Target, a tetratricopeptide repeat protein from Pseudomonas (possibly a single domain): MACYPVDADIAAYNDLGFYFAEGGEQHLWAMQIYEKLLDLAPGRIPLQLNVADSLWALGQHDDAKSHYAIYRDAMLTKAPANRIPDRVQLRLK

Starting binder, a nanobody: QVQLVESGGGLVQAGGSLRLSCAASGRTASLNSMGWFRQAPGKEREFVAAIYLNSGSTYYADSVKGRFTISRDNAKNTVYLQMNSLKPEDTAVYYCAASRLLISGVNEELFAYWGQGTQVTVSS

This is the structural model for those sequences.
């Protein structure tokens, strides 16, 4: 039972952060969720993309690029480059 | 749960120097950035400097470039702000801030953890 709450919490926080960013355009609230997720699961690759996207929307483009680079580098070790969203390379330029 | 404790503030004459320290404790292993903000009486809190803890890359407000230096000692979970050529307009409460994100900008809302502040007073 205790293991379920941790894994379920991570999945729920991921969904909530994405919902705030995409549905509500509340990127500062989303970033608070992402801060918590980096505490709980610092190695989650999809989180880096969500963080970068929200930083970009907030106008923090240099910080966003740092997170996009982490995402791209991690994805290149796991998946073909064509699974990386086009915006990642466009925003890294 | 991260606690930040600033030290090194005080009274100094214009042209002088001070070094501020910020020691982080608690769940510090995943912190990725730390920085300094300051607030003078009657003014909004403003960005001073930030450092990425992974790369050591540093960022400064224009008003302090060339006079202030941020640095890190990752073994001690501590960042420093060396303040040289101090001016009366540098008088403020200086706050340490930290995030698990890579944050270098002026947006204080992106820093999740804050210290209590340390007073710096520069007399003419």
């Amino acid at each position: 039972m205790a293991c379920y709450p941790v894994d379920a919490d991570i999945a729920a926080y991921n969904d909530l952060g994405f919902y705030f960013a995409e549905g509500g355009e509340q990127h500062l609230w989303a970033m608070q969720i992402y801060e918590k997720l980096l505490d709980l699961a610092p190695g989650r690759i999809p989180l880096q993309l969500n963080v970068a996207d929200s930083l970009w929307a907030l106008g923090q483009h240099d910080d966003a690029k740092s997170h996009y680079a982490i995402y791209r580098d991690a994805m290149l070790t796991k998946a073909p480059a064509n699974r990386i969203p086009d915006r990642v390379q466009l925003r890294l330029k | 749960q991260v606690q930040l404790v600033e030290s090194g503030g005080g009274l100094v004459q214009a042209g002088g120097s001070l070094r501020l320290s910020c020691a982080a404790s608690g769940r510090t292993a995943s912190l990725n950035s730390m920085g300094w903000f300051r607030q003078a009486p009657g003014k909004e809190r403003e960005f001073v400097a930030a450092i990425y803890l992974n790369s050591g890359s540093t960022y400064y407000a224009d008003s302090v470039k060339g006079r202030f230096t941020i640095s890190r000692d990752n073994a001690k979970n501590t960042v420093y702000l060396q303040m040289n050529s101090l001016k009366p307009e540098d008088t403020a409460v200086y706050y340490c801030a930290a995030s698990r994100l890579l944050i270098s900008g002026v947006n204080e809302e992106l820093f999740a953890y804050w210290g209590q502040g340390t007073q710096v007073t520069v007399s003419s």

The site was largely helical, with a hydrophobic patch (L28, M31, V51, L55) and the acidic residues E35, D39 and D63. The binder reached it mainly through CDR3, helped by R27 in CDR1 and Y52 in CDR2. Positions are numbered sequentially along each chain, not by an antibody scheme, and all mutations were in the binder. Every structure and binding effect here was computed; none was measured.

## Candidate 1

S30→G/R100→F/I103→S changed the starting design. S30 had grazed the target's L38 and D39, and I103 its L55 and D63. R100 had lain against E35, L38 and D39, forming a salt bridge with D39.

Under these mutations, predicted binding was far worse, and no reliable pose emerged. Phenylalanine cannot pair with an acid, so the lost arginine was a plausible cause.

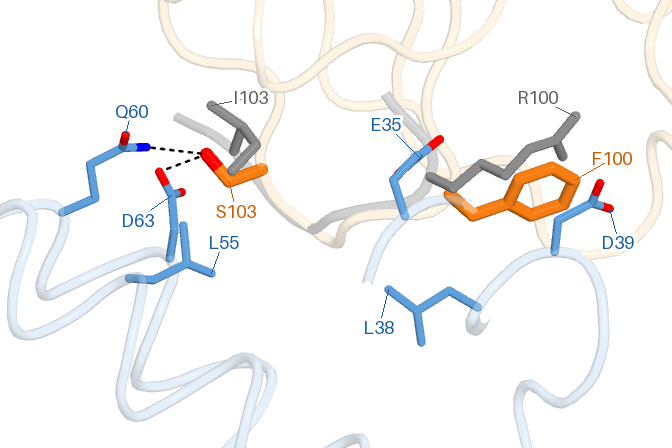
R100→F and I103→S near E35, L38, D39, L55 and D63, with old side chains gray, new ones orange and target residues blue. These views use one predicted model apiece and draw its polar contacts as dashes; some don't hold up in repeat predictions, and the text doesn't count them.

## Candidate 2

In S99→Y/R100→V/L110→Q, the old S99 had hydrogen-bonded to the target's E35, R100 had paired with D39, and L110 had rested on L28, M31, L55 and Q60.

Modelled binding worsened sharply, leaving the nanobody's placement uncertain. Removing a charge pair and putting an amide on the hydrophobic patch could each have hurt.

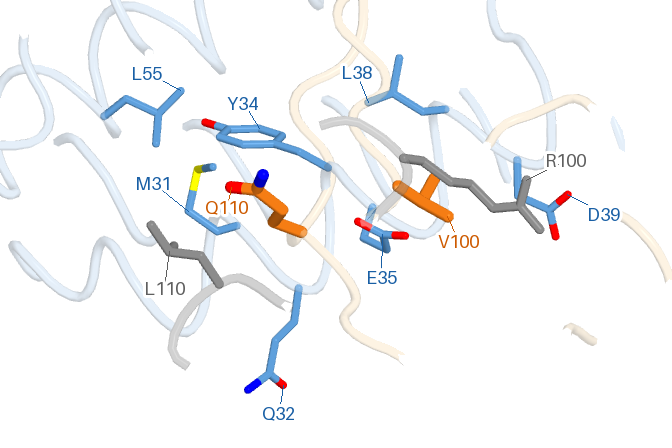
L110→Q and R100→V, overlaid on the earlier pose, near target M31, E35, D39 and L55.

## Candidate 3

Before Y52→R/I103→L/V106→S, Y52 had hydrogen-bonded to the target's D63 and S66, I103 had brushed L55 and D63, and V106 had made no lasting contact.

The set was predicted to improve binding and became the running best. R52 formed a salt bridge with D63 and kept a hydrogen bond to S66, L103 settled against D63, and S106 hydrogen-bonded to Q60. Elsewhere, R27 gained packing on D39 while L101 left L38. Better charge and polar matching probably helped, though no mutation could be credited alone.

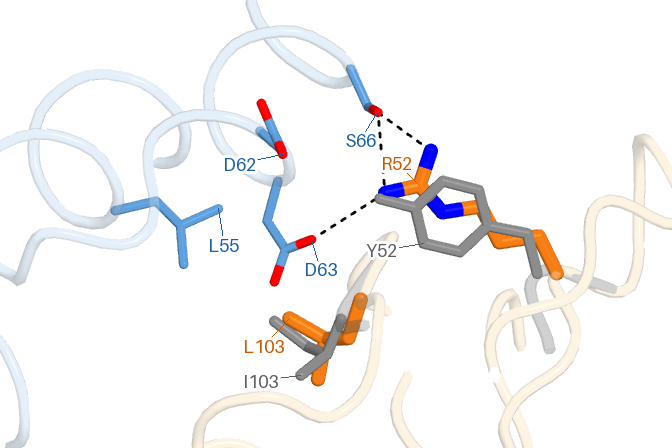
Y52→R and I103→L beside target L55, D62, D63 and S66.

## Candidate 4

L103→I/L110→H/Y113→F was built on candidate 3, where L103 lay against the target's D63, L110 against M31, L55 and Q60, and Y113 against E35.

Computed binding was much poorer, with no dependable pose. Isoleucine at 103 had been compatible with the starting pose, which cast more suspicion on the polar histidine or the lost tyrosine hydroxyl.

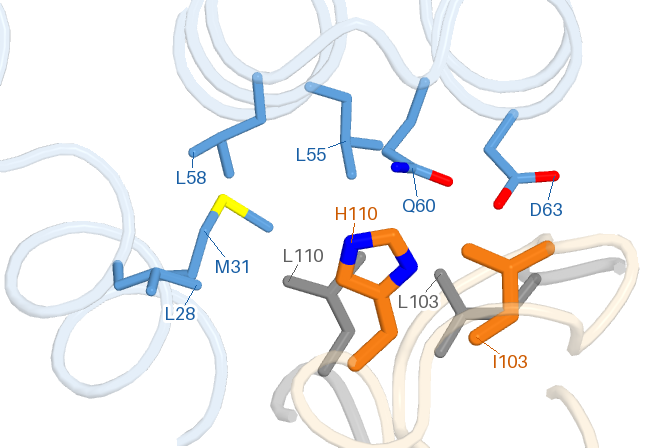
L110→H and L103→I, overlaid on the earlier pose, near target M31, L55, Q60 and D63.

## Candidate 5

S99→R/L103→Y/Y113→H replaced the serine bonded to the target's E35, the leucine on D63 and the tyrosine on E35.

Predicted binding fell steeply, and the complex had no convincing arrangement. Although arginine complements glutamate in charge, position 99 may have lacked room for it.

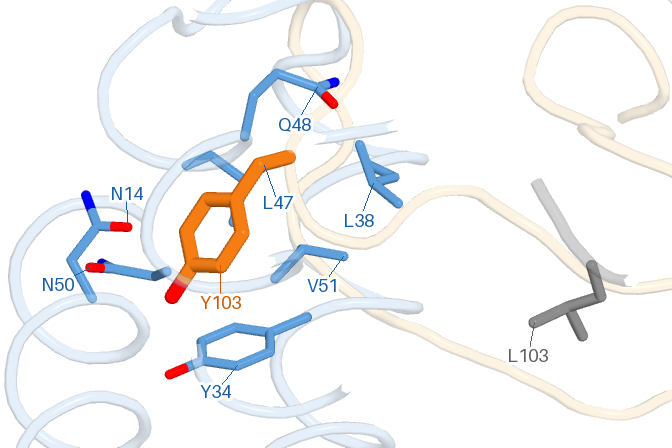
L103→Y, overlaid on the earlier pose, with target Y34, L38, L47 and V51.

## Candidate 6

Ahead of S30→M/L110→F/A112→Y, S30 had skimmed the target's L38, D39 and P42, L110 had covered M31, L55 and Q60, and A112 had sat against E35.

These mutations were expected to impair binding severely. M30 packed against D39 and P42, F110 against L28, L55, L58 and Q60, and Y112 against Q32 and E35. Y113 gained a hydrogen bond to E35, but S99 lost its own, L101 left V51, R27 stopped packing on D39, and position 110 no longer covered M31. The added bulk seemed to displace existing contacts.

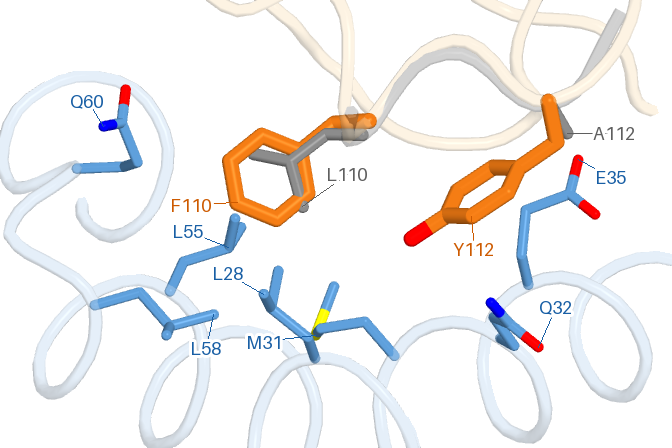
L110→F and A112→Y among target L28, M31, Q32, E35 and L55.

## Candidate 7

R27→N/N107→L/L110→I altered an arginine salt-bridged to the target's D39, an asparagine at the edge of Q60, and the leucine on M31, L55 and Q60.

Under this set, modelled binding was far worse. The pose shifted: N27 hydrogen-bonded to D39 and L107 rested on Q60, but I110 only grazed M31 and L55. The charge pair was gone, and isoleucine, branching nearer the backbone, apparently filled the patch less well.

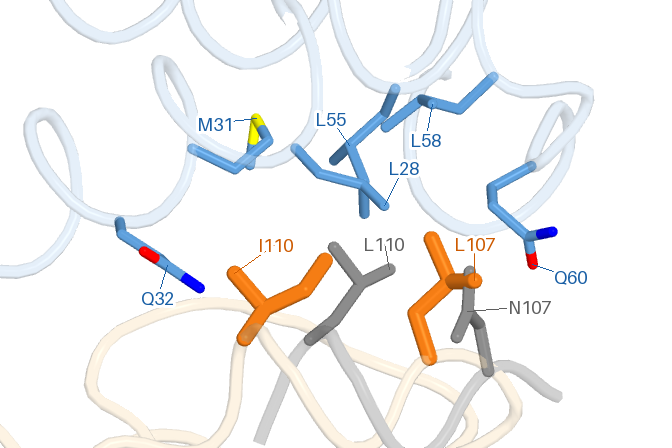
L110→I and N107→L near target L28, M31, L55 and Q60.

## Candidate 8

For S30→W/L101→G/L110→M, the old S30 had lightly touched the target's L38, D39 and P42. L101 had contacted M31 and V51, and L110 had contacted M31, L55 and Q60.

Computed binding worsened greatly, without a trustworthy pose. Glycine removed a hydrophobic side chain and loosened the backbone, a likely cost whatever the other mutations did.

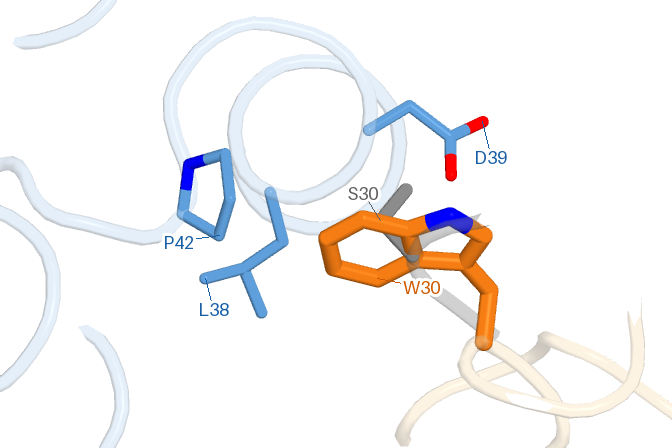
S30→W beside target L38, D39 and P42.

## Candidate 9

R52→N/R100→K/L101→D exchanged the arginines paired with the target's D63 and D39, along with the leucine on M31 and V51.

The combination was predicted to weaken binding greatly and gave no credible pose. Aspartate brought charge to a nonpolar spot on an already acidic surface, which probably hurt. Whether lysine alone could replace R100 remained open.

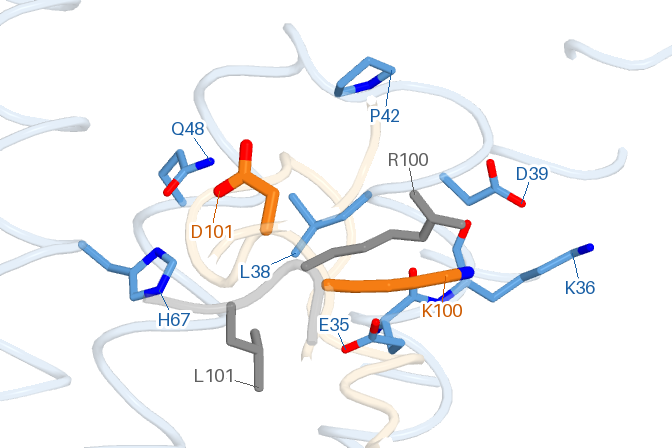
R100→K and L101→D, overlaid on the earlier pose, with target E35, L38, D39 and H67.

## Candidate 10

Before S30→R/S104→Y/L110→F, S30 had been marginal to the target's L38, D39 and P42, and L110 had lain on M31, L55 and Q60. S104 had hydrogen-bonded to D63, in part through backbone.

Predicted binding was much worse, and placement was unresolved. F110 had retained a pose in candidate 6, so crowding by Y104 or R30 may have contributed.

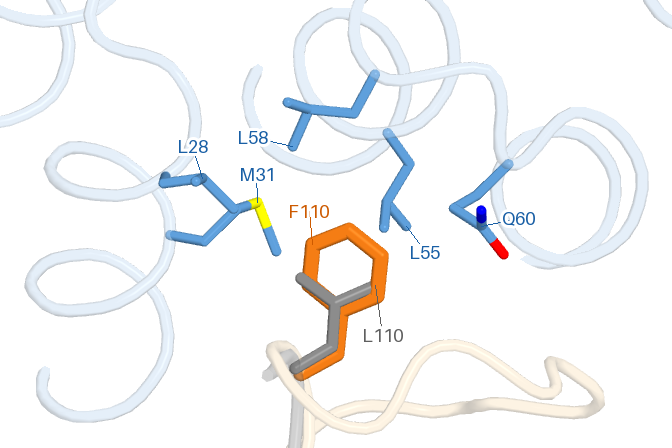
L110→F near target L28, M31, L55, L58 and Q60.

## Candidate 11

S30→T/N107→Y/E109→Q changed residues around the rim. S30 had brushed the target's L38, D39 and P42, N107 had brushed Q60, and E109 had rested on L28.

Modelled binding improved, and this candidate replaced candidate 3 as the running best. T30 hydrogen-bonded to D39 and packed against P42. Y107 spread over L28, L58 and Q60, while L110 gave up Q60. Q109 stayed on L28 and shed a negative charge. Fuller coverage and less repulsion from the acidic target were both plausible reasons.

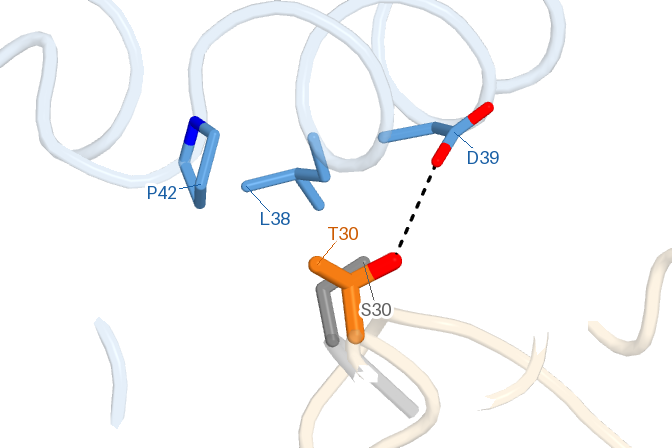
S30→T beside target L38, D39 and P42.

## Candidate 12

R27→D/L102→F/Y113→E was made on candidate 11. R27 had paired with the target's D39, and Y113 had lain against E35. L102 had packed on S66 and H67, with a backbone hydrogen bond to H67.

These mutations were computed to impair binding heavily. F102 kept the leucine's contacts and reached I70, but neither D27 nor E113 held onto the target. The S99–E35 bond and the L103–D63 and L110–L55 packing disappeared, despite new L101–E35, L110–L28 and Y107–L58 backbone contacts. Repulsion between acids was the likeliest explanation.

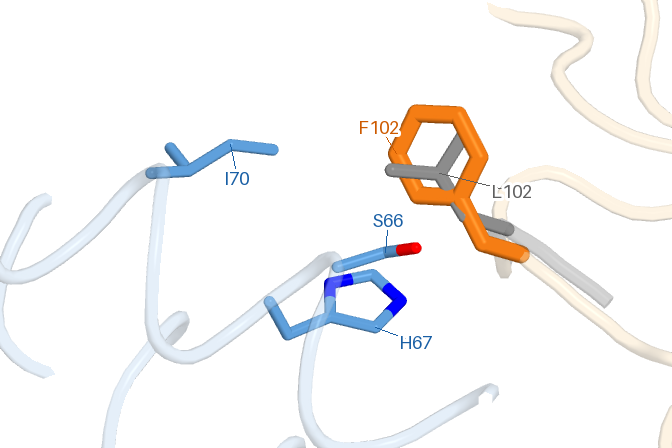
L102→F against target S66, H67 and I70.

## Candidate 13

In R52→K/S99→K/Y107→F, the old R52 had engaged the target's D63 and S66, S99 had bonded to E35, and Y107 had covered L28, L58 and Q60.

Under these changes, expected binding was far poorer, with no settled pose. K52 and F107 were conservative substitutions, so the long lysine at 99 was the more natural suspect.

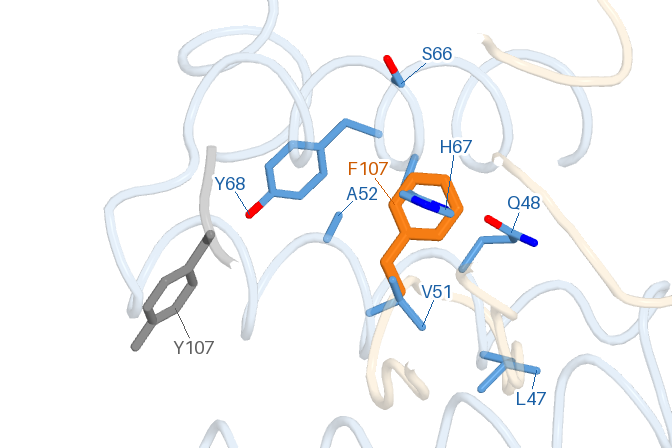
Y107→F, overlaid on the earlier pose, with target L47, V51, S66 and H67.

## Candidate 14

S99→D/L103→I/Y107→M replaced the serine bonded to the target's E35, the leucine on D63, and the tyrosine across L28, L58 and Q60.

Predicted binding dropped steeply, and no pose could be trusted. Aspartate would have faced E35 with a like charge, and methionine may have covered less than the ring.

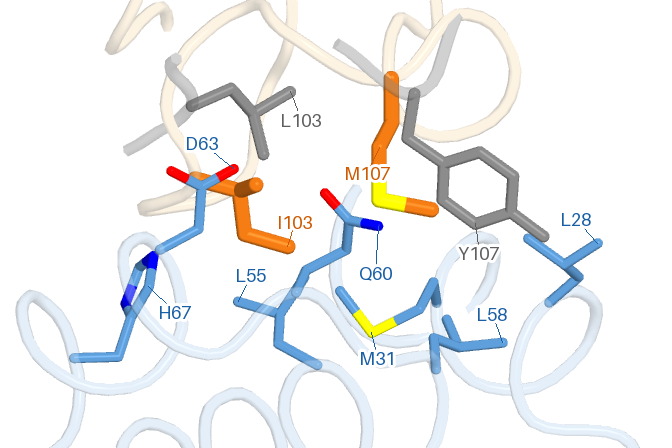
Y107→M and L103→I, overlaid on the earlier pose, near target L28, L58, Q60 and D63.

## Candidate 15

Before R27→K/S99→D/Y113→R, R27 had formed a salt bridge with the target's D39, while S99 and Y113 had both contacted E35.

The set was predicted to reduce binding greatly and produced no reliable complex. Basic residues at 27 and 113 evidently did not compensate. Every replacement of S99 had been larger, suggesting a limit on space regardless of charge.

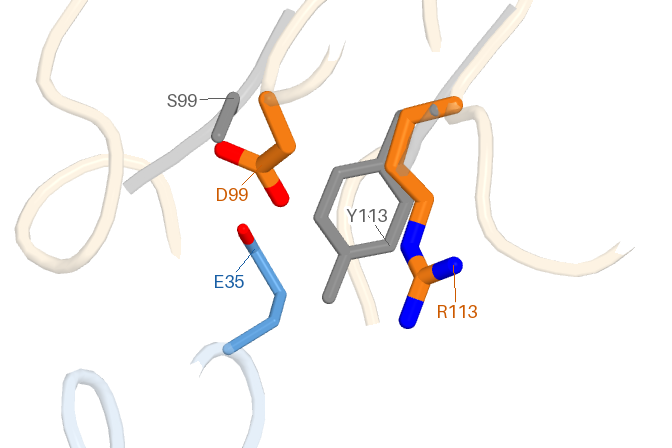
S99→D and Y113→R, overlaid on the earlier pose, beside target E35.

## Candidate 16

For L102→F/S106→T/Y107→V, the old L102 had contacted the target's S66 and H67, S106 had hydrogen-bonded to Q60, and Y107 had spanned L28, L58 and Q60.

Computed binding was worse. F102 again added I70, but T106 merely grazed Q60, and V107 packed on Q60 alone. The lost hydrogen bond and leucine coverage probably outweighed any benefit from F102.

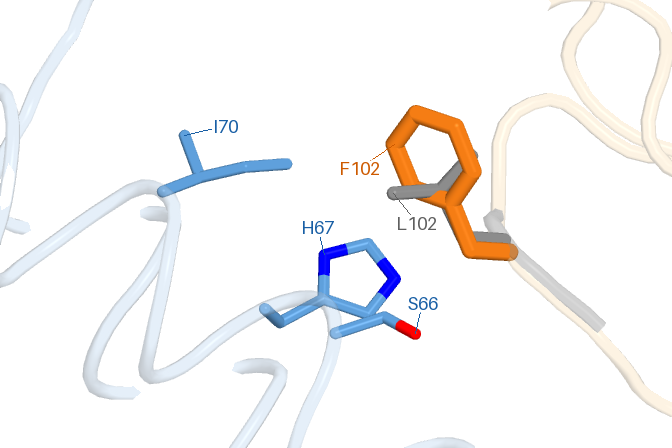
L102→F beside target S66, H67 and I70.

## The resulting design

Candidate 11 was best overall, with a confidently modelled interface and predicted binding far better than the start. It carried Y52→R/I103→L/V106→S and S30→T/N107→Y/E109→Q.

Its sequence: QVQLVESGGGLVQAGGSLRLSCAASGRTATLNSMGWFRQAPGKEREFVAAIRLNSGSTYYADSVKGRFTISRDNAKNTVYLQMNSLKPEDTAVYYCAASRLLLSGSYEQLFAYWGQGTQVTVSS

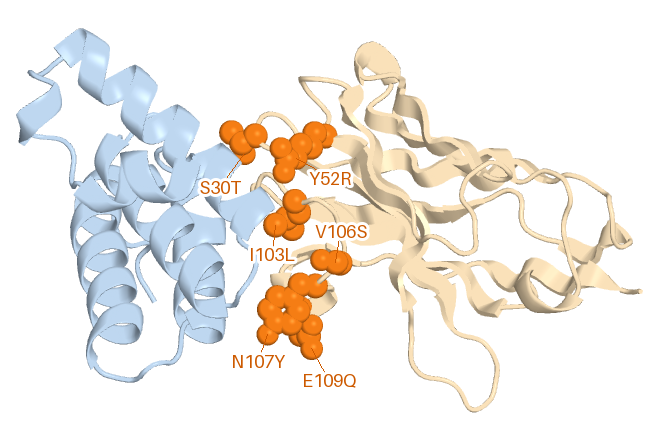
The whole final complex, target pale blue and binder pale orange, with side chains that differ from the start as orange spheres.

## What the predictions favored

Because mutations always came in groups, preferences at single positions remained inferences. The predictions favored arginines facing the target's acids: binder R27 at D39, R100 at E35 and D39, and R52 at D63. Small hydroxyl side chains supplied hydrogen bonds, from T30 to D39, S99 to E35, S104 to D63 and S106 to Q60.

Leucines suited the center, with L101 on the target's M31 and V51, L110 on M31 and L55, L102 on S66 and H67, and L103 against D63. At the rim, the predictions favored aromatic Y107 over L28, L58 and Q60, neutral Q109 on L28, and A112 and Y113 beside E35.

They argued against new acids near the target's carboxylates, anything larger than serine at 99, and loss of R100 or L101. Every candidate that replaced L110, even with another hydrophobic residue, had far worse predicted binding, and extra bulk that displaced established contacts was best avoided.